The target is a DsrE/DsrF-like family protein from the Asgard group.

Target sequence: MRKQLFVLFNFNKGIFTHILLNVLDLAEKGYEAGVIFESEACKFVKEFEGKKFKKFEQVKEKKLIYAVCEVCAKSMNALDSARRQGLPINGELSGHPPLRSWIKLDYDVMLI

Starting antibody Fv, with heavy (H:) and light (L:) chains each numbered sequentially and target residues left unprefixed: VH: EVQLVESGGGLVQPGGSLRLSCAASGYSIDNYPTHWVRQAPGKGLEWIGGIRDGIGYKIFSPKFKGRFTISADTSKNTAYLQMNSLRAEDTAVYYCARDELGWRLAYWGQGTLVTVSS VL: DIQMTQSPSSLSASVGDRVTITCRASSSELVSEVHWYQQKPGKAPKLLIYSTSRLQSGVPSRFSGSRSGTDFTLTISSLQPEDFATYYCQQTYGFTTFGQGTKVEIK

Structure prediction before any mutation:
């Protein structure tokens, strides 16, 4: 079974929307797929907290967010927002999620 | 065959500590989250937290933060629930369950009873 | 936290009856799906329905799930002796919570 990980760095709403659409589609079709929020993209976690952005709400409910970068979320003032939303926060690699964890589990990793 | 077996339950005095184990077989605990859910006698189900240590995934119910911790040892294919400062209201059967991704709990252990009593 | 309220808390029914159990979230706009579990005394819960309406492998087709408005519904089309149990719904938005349970007893 193919496993897809999207690591989102860019703070671009068009890119964000396309990632959410594809993650939900892959999951609906029986693939294992998830997203990690990194760098400036951590701002989306706070920006859309409580905003009824349907695709973001669906990704959260289906547990398709695999990590929010601890250091990056803190720098973007999104760490408390991630905690309030019950999102997984990972900082194992000097405050960042280590990609090796997903590579070891045979995920196809896409940095965006 | 997927199996989970809880162990480590028993009688403990208030204020005490206890560590529960969830030994998994038929799969690697790196590939699926493991959740702890408890049930007090005659009561409903209460989620405690979940872990998928292979990817650094850990999430807790805010109710248990500070007294309980979850960990895992991939080399033993075992998840753990550490419970500290136990109270009478912590008396329950404690289950571990495999999450099919999306908090869909399809495989459960048999449960282990924790009794907190003077 | 999102609370899940089940109706009824208990019911009595005969073999062959159609049984309907409902589950409602305190924040219905946030919860778009639920999972349903069956639990018999002394046993661990068993997953029946996931994502509101999808039947778990090995579960008889007499079980079904749906949503109508703000209510999530578990239906047993023709109750069998092995279906006398307690049923729980589960929401997964944010921190997961379960309904308080619905006990289905033999009449």
């Amino acid at each position: 079974m193919r496993k897809q990980l999207f690591v989102l760095f860019n703070f671009n709403k068009g890119i964000f929307t396309h990632i959410l659409l594809n993650v939900l589609d892959l999951a609906e079709k029986g693939y294992e797929a998830g997203v990690i929020f990194e760098s400036e993209a951590c701002k989306f976690v706070k920006e859309f907290e409580g905003k009824k952005f349907k695709k973001f709400e669906q990704v959260k409910e289906k547990k398709l967010i695999y990590a929010v970068c601890e250091v990056c979320a803190k720098s973007m003032n999104a760490l408390d927002s991630a905690r309030r939303q019950g999102l997984p926060i990972n900082g194992e690699l000097s405050g960042h999620p280590p990609l090796r964890s997903w590579i070891k589990l045979d995920y196809d990793v896409m940095l965006i | 065959e997927v199996q989970l077996v809880e162990s480590g339950g028993g009688l403990v005095q208030p204020g005490g500590s206890l560590r529960l184990s969830c030994a998994a077989s038929g799969y690697s605990i790196d590939n699926y989250p493991t959740h702890w859910v408890r049930q007090a006698p005659g009561k409903g189900l209460e989620w405690i937290g979940g872990i998928r240590d292979g990817i650094g995934y850990k999430i807790f119910s805010p109710k248990f933060k500070g007294r309980f911790t979850i960990s895992a040892d991939t080399s033993k294919n075992t998840a753990y629930l550490q419970m500290n400062s136990l109270r009478a209201e912590d008396t329950a059967v404690y289950y571990c369950a495999r999450d099919e991704l999306g908090w869909r709990l399809a495989y459960w252990g048999q449960g282990t009873l924790v009794t907190v009593s003077s | 936290d999102i609370q899940m309220t089940q109706s009824p808390s208990s019911l009595s029914a005969s073999v062959g009856d159609r049984v309907t159990i409902t589950c409602r979230a305190s924040s219905s706009e946030l919860v778009s799906e639920v999972h349903w579990y069956q639990q018999k005394p002394g046993k661990a819960p068993k997953l029946l329905i996931y994502s509101t309406s999808r039947l778990q492998s090995g579960v008889p087709s007499r079980f079904s799930g749906s949503r109508s408005g703000t209510d999530f519904t578990l239906t047993i089309s023709s109750l069998q002796p092995e279906d006398f149990a307690t049923y729980y719904c589960q929401q997964t938005y944010g921190f997961t919570t379960f309904g308080q349970g619905t006990k289905v007893e033999i009449k």

Every structure and every effect described here is a computed prediction, not a measurement.

The first variant, H:L101G + L:Y93F, has much weaker predicted binding than the starting design. In that parent, H:L101 in CDR-H3 rests against target E32, while L:Y93 in CDR-L3 hydrogen-bonds to E57 and K60 and packs against both, as well as E61. Glycine removes the leucine side chain, and phenylalanine keeps the ring but lacks the hydroxyl. Either loss could matter, and the variant has no reliable pose to tell them apart.

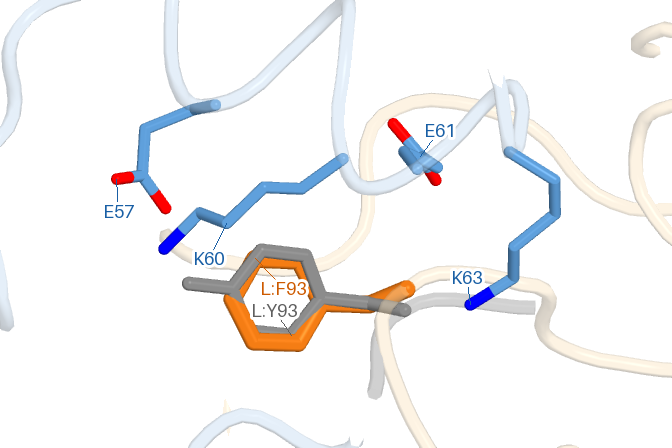
L:Y93F laid onto the parent's pose near E57, K60, E61 and K63, with the old side chain gray, the new one orange and target residues blue. Only one of the repeated predictions is pictured each time, with dashes for its possible hydrogen bonds; some don't hold up in repeat predictions, and the text doesn't count them.

H:G56D + H:G102L also weakens predicted binding sharply. The parent's glycines only graze the target, H:G56 in CDR-H2 at N90 and E92, and H:G102 in CDR-H3 at K62 and K63. The variant cannot be placed with confidence, but an aspartate might be repelled by E92, and either new side chain could crowd its loop.

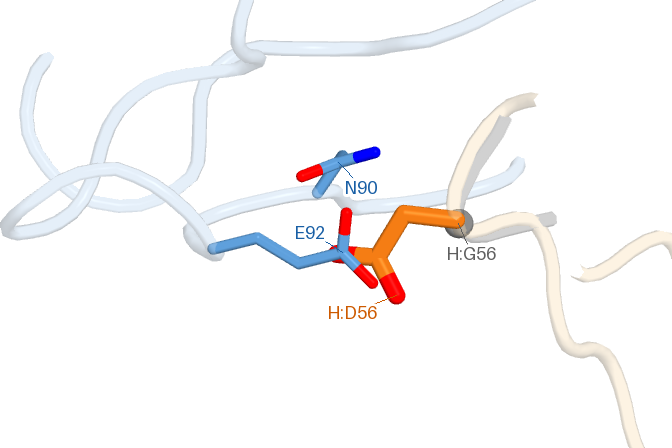
H:G56D laid onto the parent's pose beside target N90 and E92.

With H:G54L + L:G94Y, predicted binding is weaker. Both positions keep their backbone hydrogen bonds, H:54 to target S101 and L:94 to K63. The leucine adds packing against S101 and L105, and the tyrosine reaches Q85. These added contacts do not explain the decline, though large side chains may strain loops shaped around glycine.

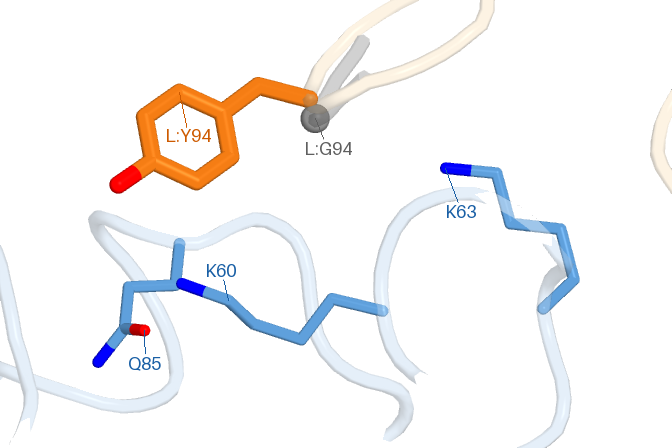
L:G94Y with target K60, K63 and Q85.

Predicted binding is far weaker for L:E33H + L:F95R, which yields no dependable pose. In the parent, L:E33 in CDR-L1 lies against target E61, hydrogen-bonds to it through the backbone and forms a salt bridge with K62, while L:F95 covers G86. Histidine gives up the negative charge, and arginine brings a positive one toward target R83 and R84. Both are plausible liabilities.

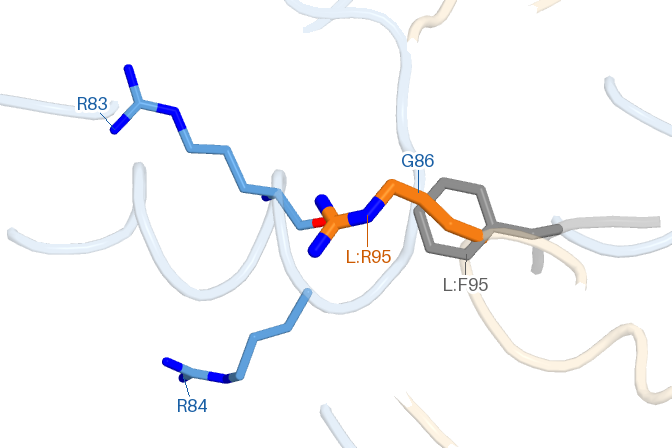
L:F95R with target R83, R84 and G86.

The conservative pair H:I55L + L:T92S gives weaker predicted binding. Leucine keeps the isoleucine's backbone hydrogen bond to target N90 and its packing on W102, and adds S101. Serine preserves the threonine's hydrogen bonds to E61 and K63, and H:D30 even gains a salt bridge with K104. The contacts offer no explanation, but both substitutions remove a β-branched residue, which may help hold a loop in shape.

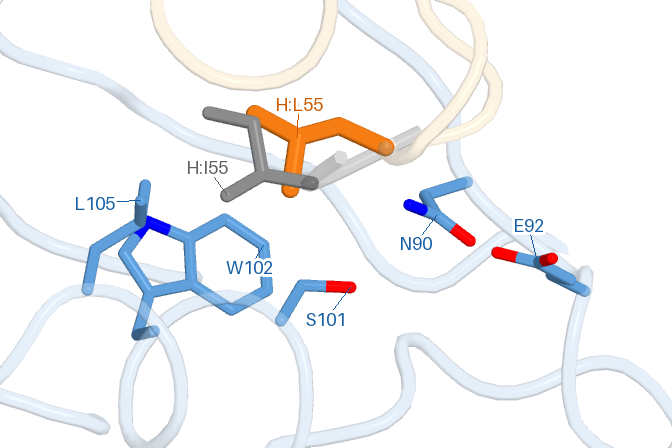
H:I55L among target N90, E92, S101, W102 and L105.

L:S32Y + L:F95E leaves predicted binding much weaker, with the docking uncertain. The parent's L:S32 hydrogen-bonds to target E61 through both backbone and side chain, a close approach that may leave no room for tyrosine. Glutamate at L:95 removes the ring that lies over G86. Both charges have now fared badly there, consistent with a preference for a nonpolar side chain, although neither is tested alone.

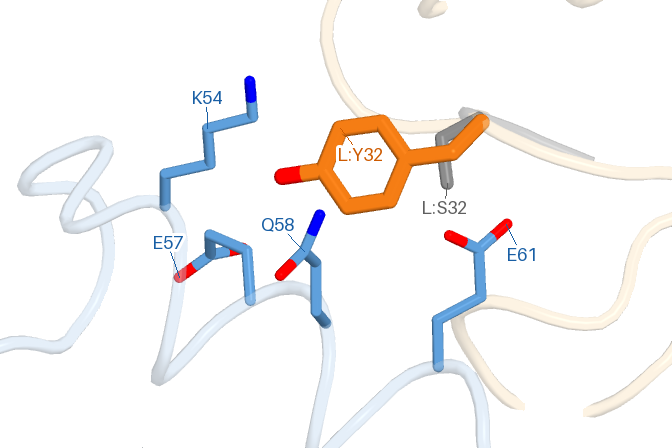
L:S32Y laid onto the parent's pose near target K54, E57, Q58 and E61.

H:L101I + L:R54K strengthens predicted binding and becomes the new parent. Where the leucine packed on target E32, the isoleucine only brushes E32, K62, K63 and L64. In CDR-L2, lysine retains the arginine's salt bridge with E28, and elsewhere H:G54 loses its backbone hydrogen bond to S101. Each substitution preserves the chemistry of its position, but the gain is not evident from the contacts and cannot be assigned to either.

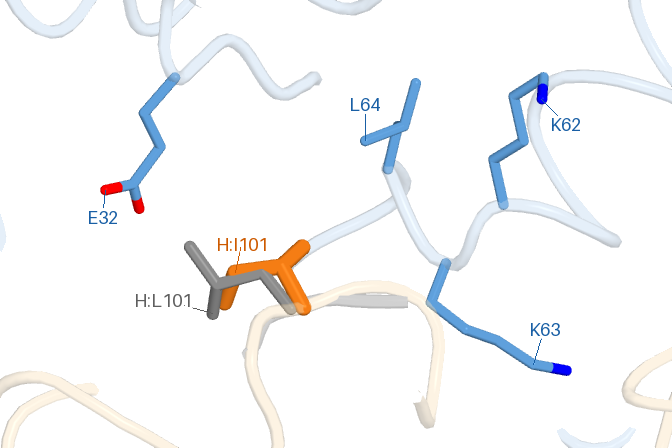
H:L101I with target E32, K62, K63 and L64.

For H:G102F + L:Y93R, predicted binding is far weaker and no pose is trustworthy. Phenylalanine puts a large ring where glycine just skims target K62 and K63. Arginine could in principle pair with E57 or E61, but it also faces K60 and gives up the tyrosine's flat packing surface. Crowding at one site and lost complementarity at the other are both reasonable suspects.

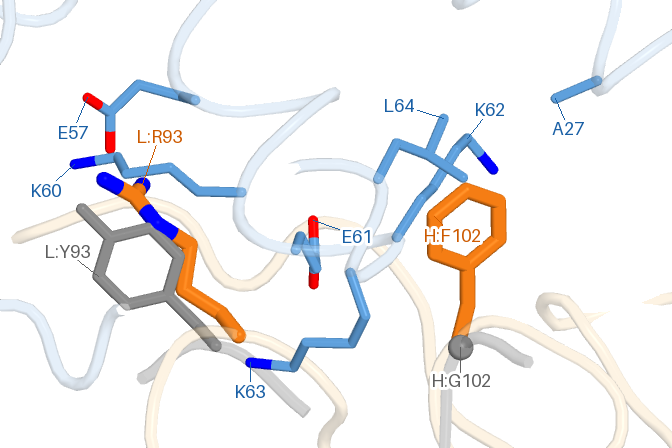
L:Y93R and H:G102F laid onto the parent's pose, with target E57, K60, E61, K62, K63 and L64 nearby.

H:D53E + H:R104Y yields stronger predicted binding, and both substitutions are carried forward. Neither position, in CDR-H2 and CDR-H3 respectively, touches the target consistently before or after. H:G54 recovers its hydrogen bond to S101, while H:I59 loses its packing on G86. The benefit is presumably indirect, perhaps through loop conformation or the removal of a positive charge from a binder facing a lysine-rich surface.

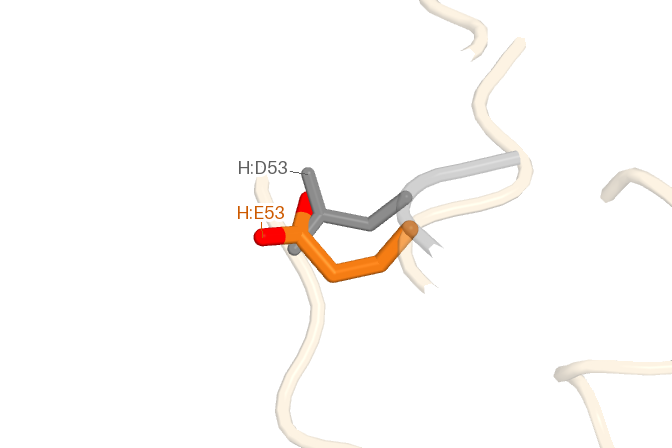
H:D53E, with no target residue close enough to be drawn.

Predicted binding becomes much weaker with H:D30E + H:I55R. In CDR-H1, the longer glutamate forms a salt bridge with target K104, where the aspartate merely grazed L105. Arginine keeps the isoleucine's contacts with N90 and W102 and extends to L105. However, H:R52 loses its hydrogen bond to Y107, and L:K54 its salt bridge with E28. A long, charged residue on this largely nonpolar patch may shift the binder enough to outweigh the new ion pair.

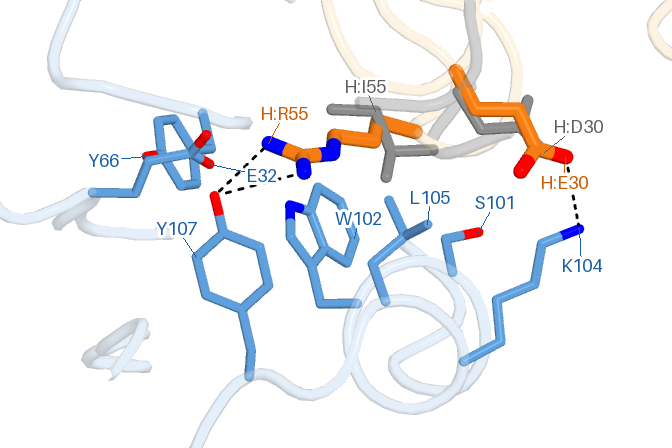
H:I55R and H:D30E near target S101, W102, K104, L105 and Y107.

H:I55L + L:G94L is likewise predicted to bind much more weakly. Leucine at H:55 again adds S101 to the existing contacts, and leucine at L:94 packs on target K60 and Q85 while keeping the backbone bond to K63. H:I59 regains G86, but H:R52 loses both a salt bridge with E32 and its hydrogen bond to Y107, and L:Y93 no longer packs on E61. Bulk at L:94 may gain local contact at the expense of the overall fit, though H:I55L could share the blame.

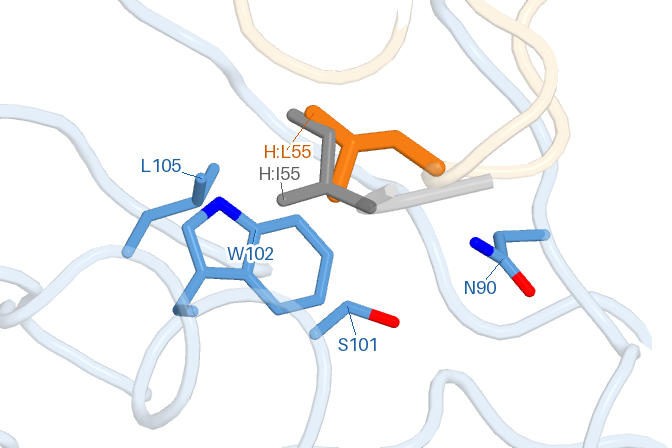
H:I55L with target N90, S101, W102 and L105.

With H:G102H + L:Y93W, predicted binding weakens. Histidine makes a hydrogen bond to the backbone of target K62 that glycine did not, and L:E29 picks up packing on K52. Tryptophan lies against E57, K60 and E61 and still hydrogen-bonds to E57, but the bond to K60 is gone. A tyrosine hydroxyl can both donate and accept, whereas the indole NH only donates, which may make tyrosine the better match for this acid and lysine pair.

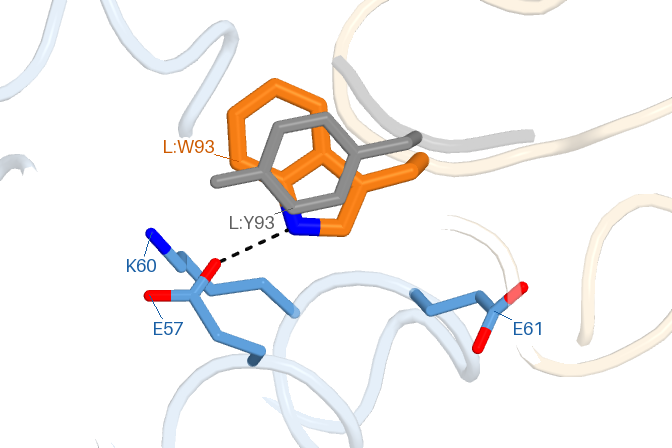
L:Y93W against target E57, K60 and E61.

H:Y57E + H:G102A makes predicted binding far weaker. The CDR-H2 tyrosine packs on target P88, a typical pairing of aromatic ring and proline, and glutamate makes no lasting contact in its place. Alanine, like glycine, scarcely reaches K62 and K63. H:R52 again lets go of E32 and Y107. Loss of the ring is the more visible cause, but a cost from leaving glycine cannot be excluded.

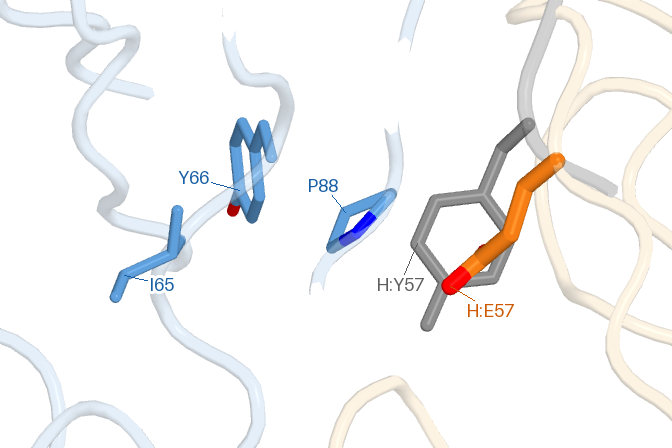
H:Y57E near target I65, Y66 and P88.

The single substitution L:L30F gives stronger predicted binding and joins the parent. The CDR-L1 leucine makes only glancing contact with target E57 and E61, whereas phenylalanine packs on G50 and E57. Here the credit is unambiguous. A glycine leaves the target backbone exposed, and a flat ring probably covers that surface well.

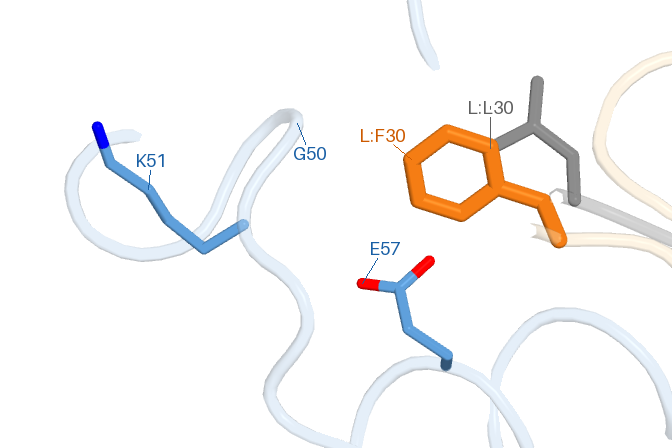
L:L30F with target G50, K51 and E57.

Predicted binding is stronger again with H:G54A + L:S32A, so this variant becomes the parent. H:G54 is only loosely in touch with target S101 in the preceding model, and alanine makes the backbone hydrogen bond. L:A32 gives up the serine's side-chain bond to E61 but keeps the backbone one, and H:Y57 gains packing on Y66. The serine hydroxyl thus looks dispensable. A methyl group may steady these loops without the crowding suspected for leucine and tyrosine, though the two contributions are not separated.

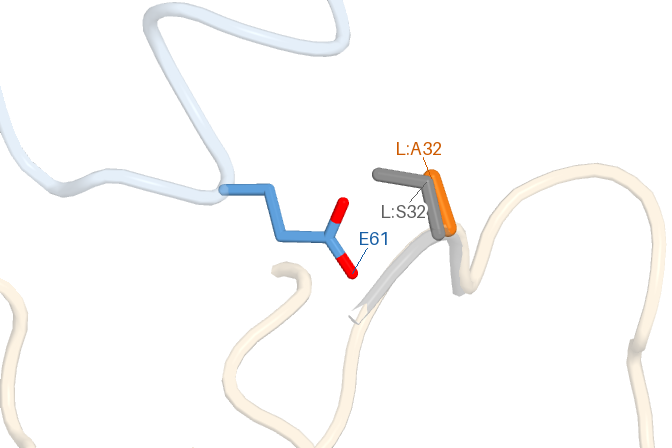
L:S32A beside target E61.

H:G102Q + L:F30L is predicted to bind more weakly. Glutamine packs on target K62, which glycine hardly reached, and H:I101 gains contact with E32. Returning to leucine forfeits the packing on G50 and E57, and packing also disappears between H:Y57 and Y66, L:E29 and K52, and L:E33 and E61. Reversing a favorable substitution could account for the result, so the glutamine's own effect is unclear.

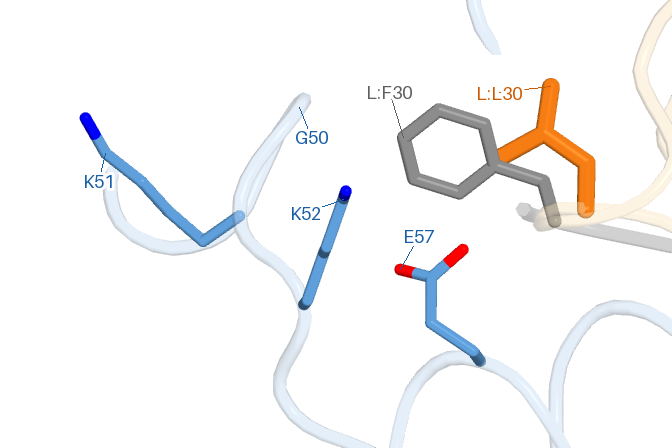
L:F30L near target G50, K51, K52 and E57.

H:I55V + L:F30M leaves predicted binding essentially unchanged, and the parent is retained. Valine keeps the contacts with target N90 and W102 and adds S101, while methionine only skims E57 and E61 in place of the ring's packing. H:G56 gains a backbone hydrogen bond to N90, but the links from H:R52 to E32, H:A54 to S101 and H:Y57 to Y66 are lost. The tie is surprising given these losses. Valine, β-branched like isoleucine, may compensate, or methionine may serve better than its contacts suggest.

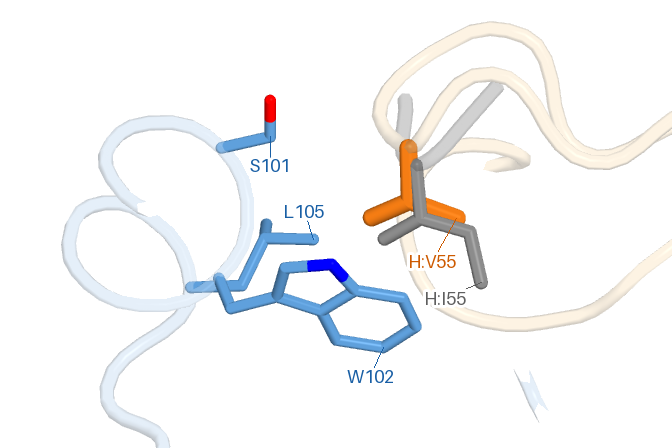
H:I55V with target S101, W102 and L105.

The best design overall carries H:D53E + H:G54A + H:L101I + H:R104Y + L:L30F + L:S32A + L:R54K. Its interface is modelled with confidence, and its predicted binding is much stronger than that of the starting design.

Final sequence: VH: EVQLVESGGGLVQPGGSLRLSCAASGYSIDNYPTHWVRQAPGKGLEWIGGIREAIGYKIFSPKFKGRFTISADTSKNTAYLQMNSLRAEDTAVYYCARDEIGWYLAYWGQGTLVTVSS VL: DIQMTQSPSSLSASVGDRVTITCRASSSEFVAEVHWYQQKPGKAPKLLIYSTSKLQSGVPSRFSGSRSGTDFTLTISSLQPEDFATYYCQQTYGFTTFGQGTKVEIK

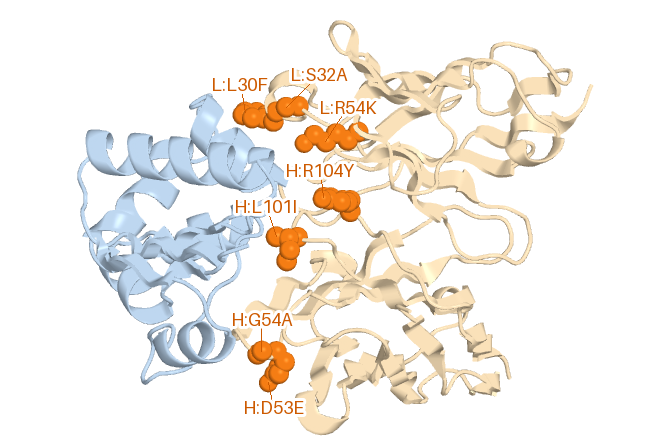
The final complex, with the target pale blue, the binder pale orange and side chains that differ from the start shown as orange spheres.

The predictions favor a binder that grips two parts of this target. The charged stretch from E57 to K63 is held mainly by the light chain, with backbone hydrogen bonds from L:A32, L:E33, L:T92 and L:G94, and with H:W103 lying against K63. It appears to want tyrosine at L:93 to bridge E57 and K60, and acidic residues at L:33 and L:29 to meet K62 and K52. Phenylalanine at L:30, over G50 and E57, is the one gain shown in isolation, though methionine is tolerated alongside H:I55V.

The second, less polar surface is held mainly by the heavy chain. The models favor a compact β-branched residue at H:55 against W102, an aromatic at H:57 on Y66 and P88, and nonpolar side chains at H:59, H:101 and L:95 for G86, L87 and Y66. At its edge, H:R52 reaches E32 and Y107, and several of the much weaker variants lose its contacts.

Since most substitutions come in pairs, the cautions are inferences. The predictions favor staying small at H:54 and L:32, keeping glycine at H:56, H:102 and L:94, and avoiding charge at H:55, H:57 and L:95. Extra contacts from a larger side chain often accompany weaker predicted binding, particularly when established contacts elsewhere give way.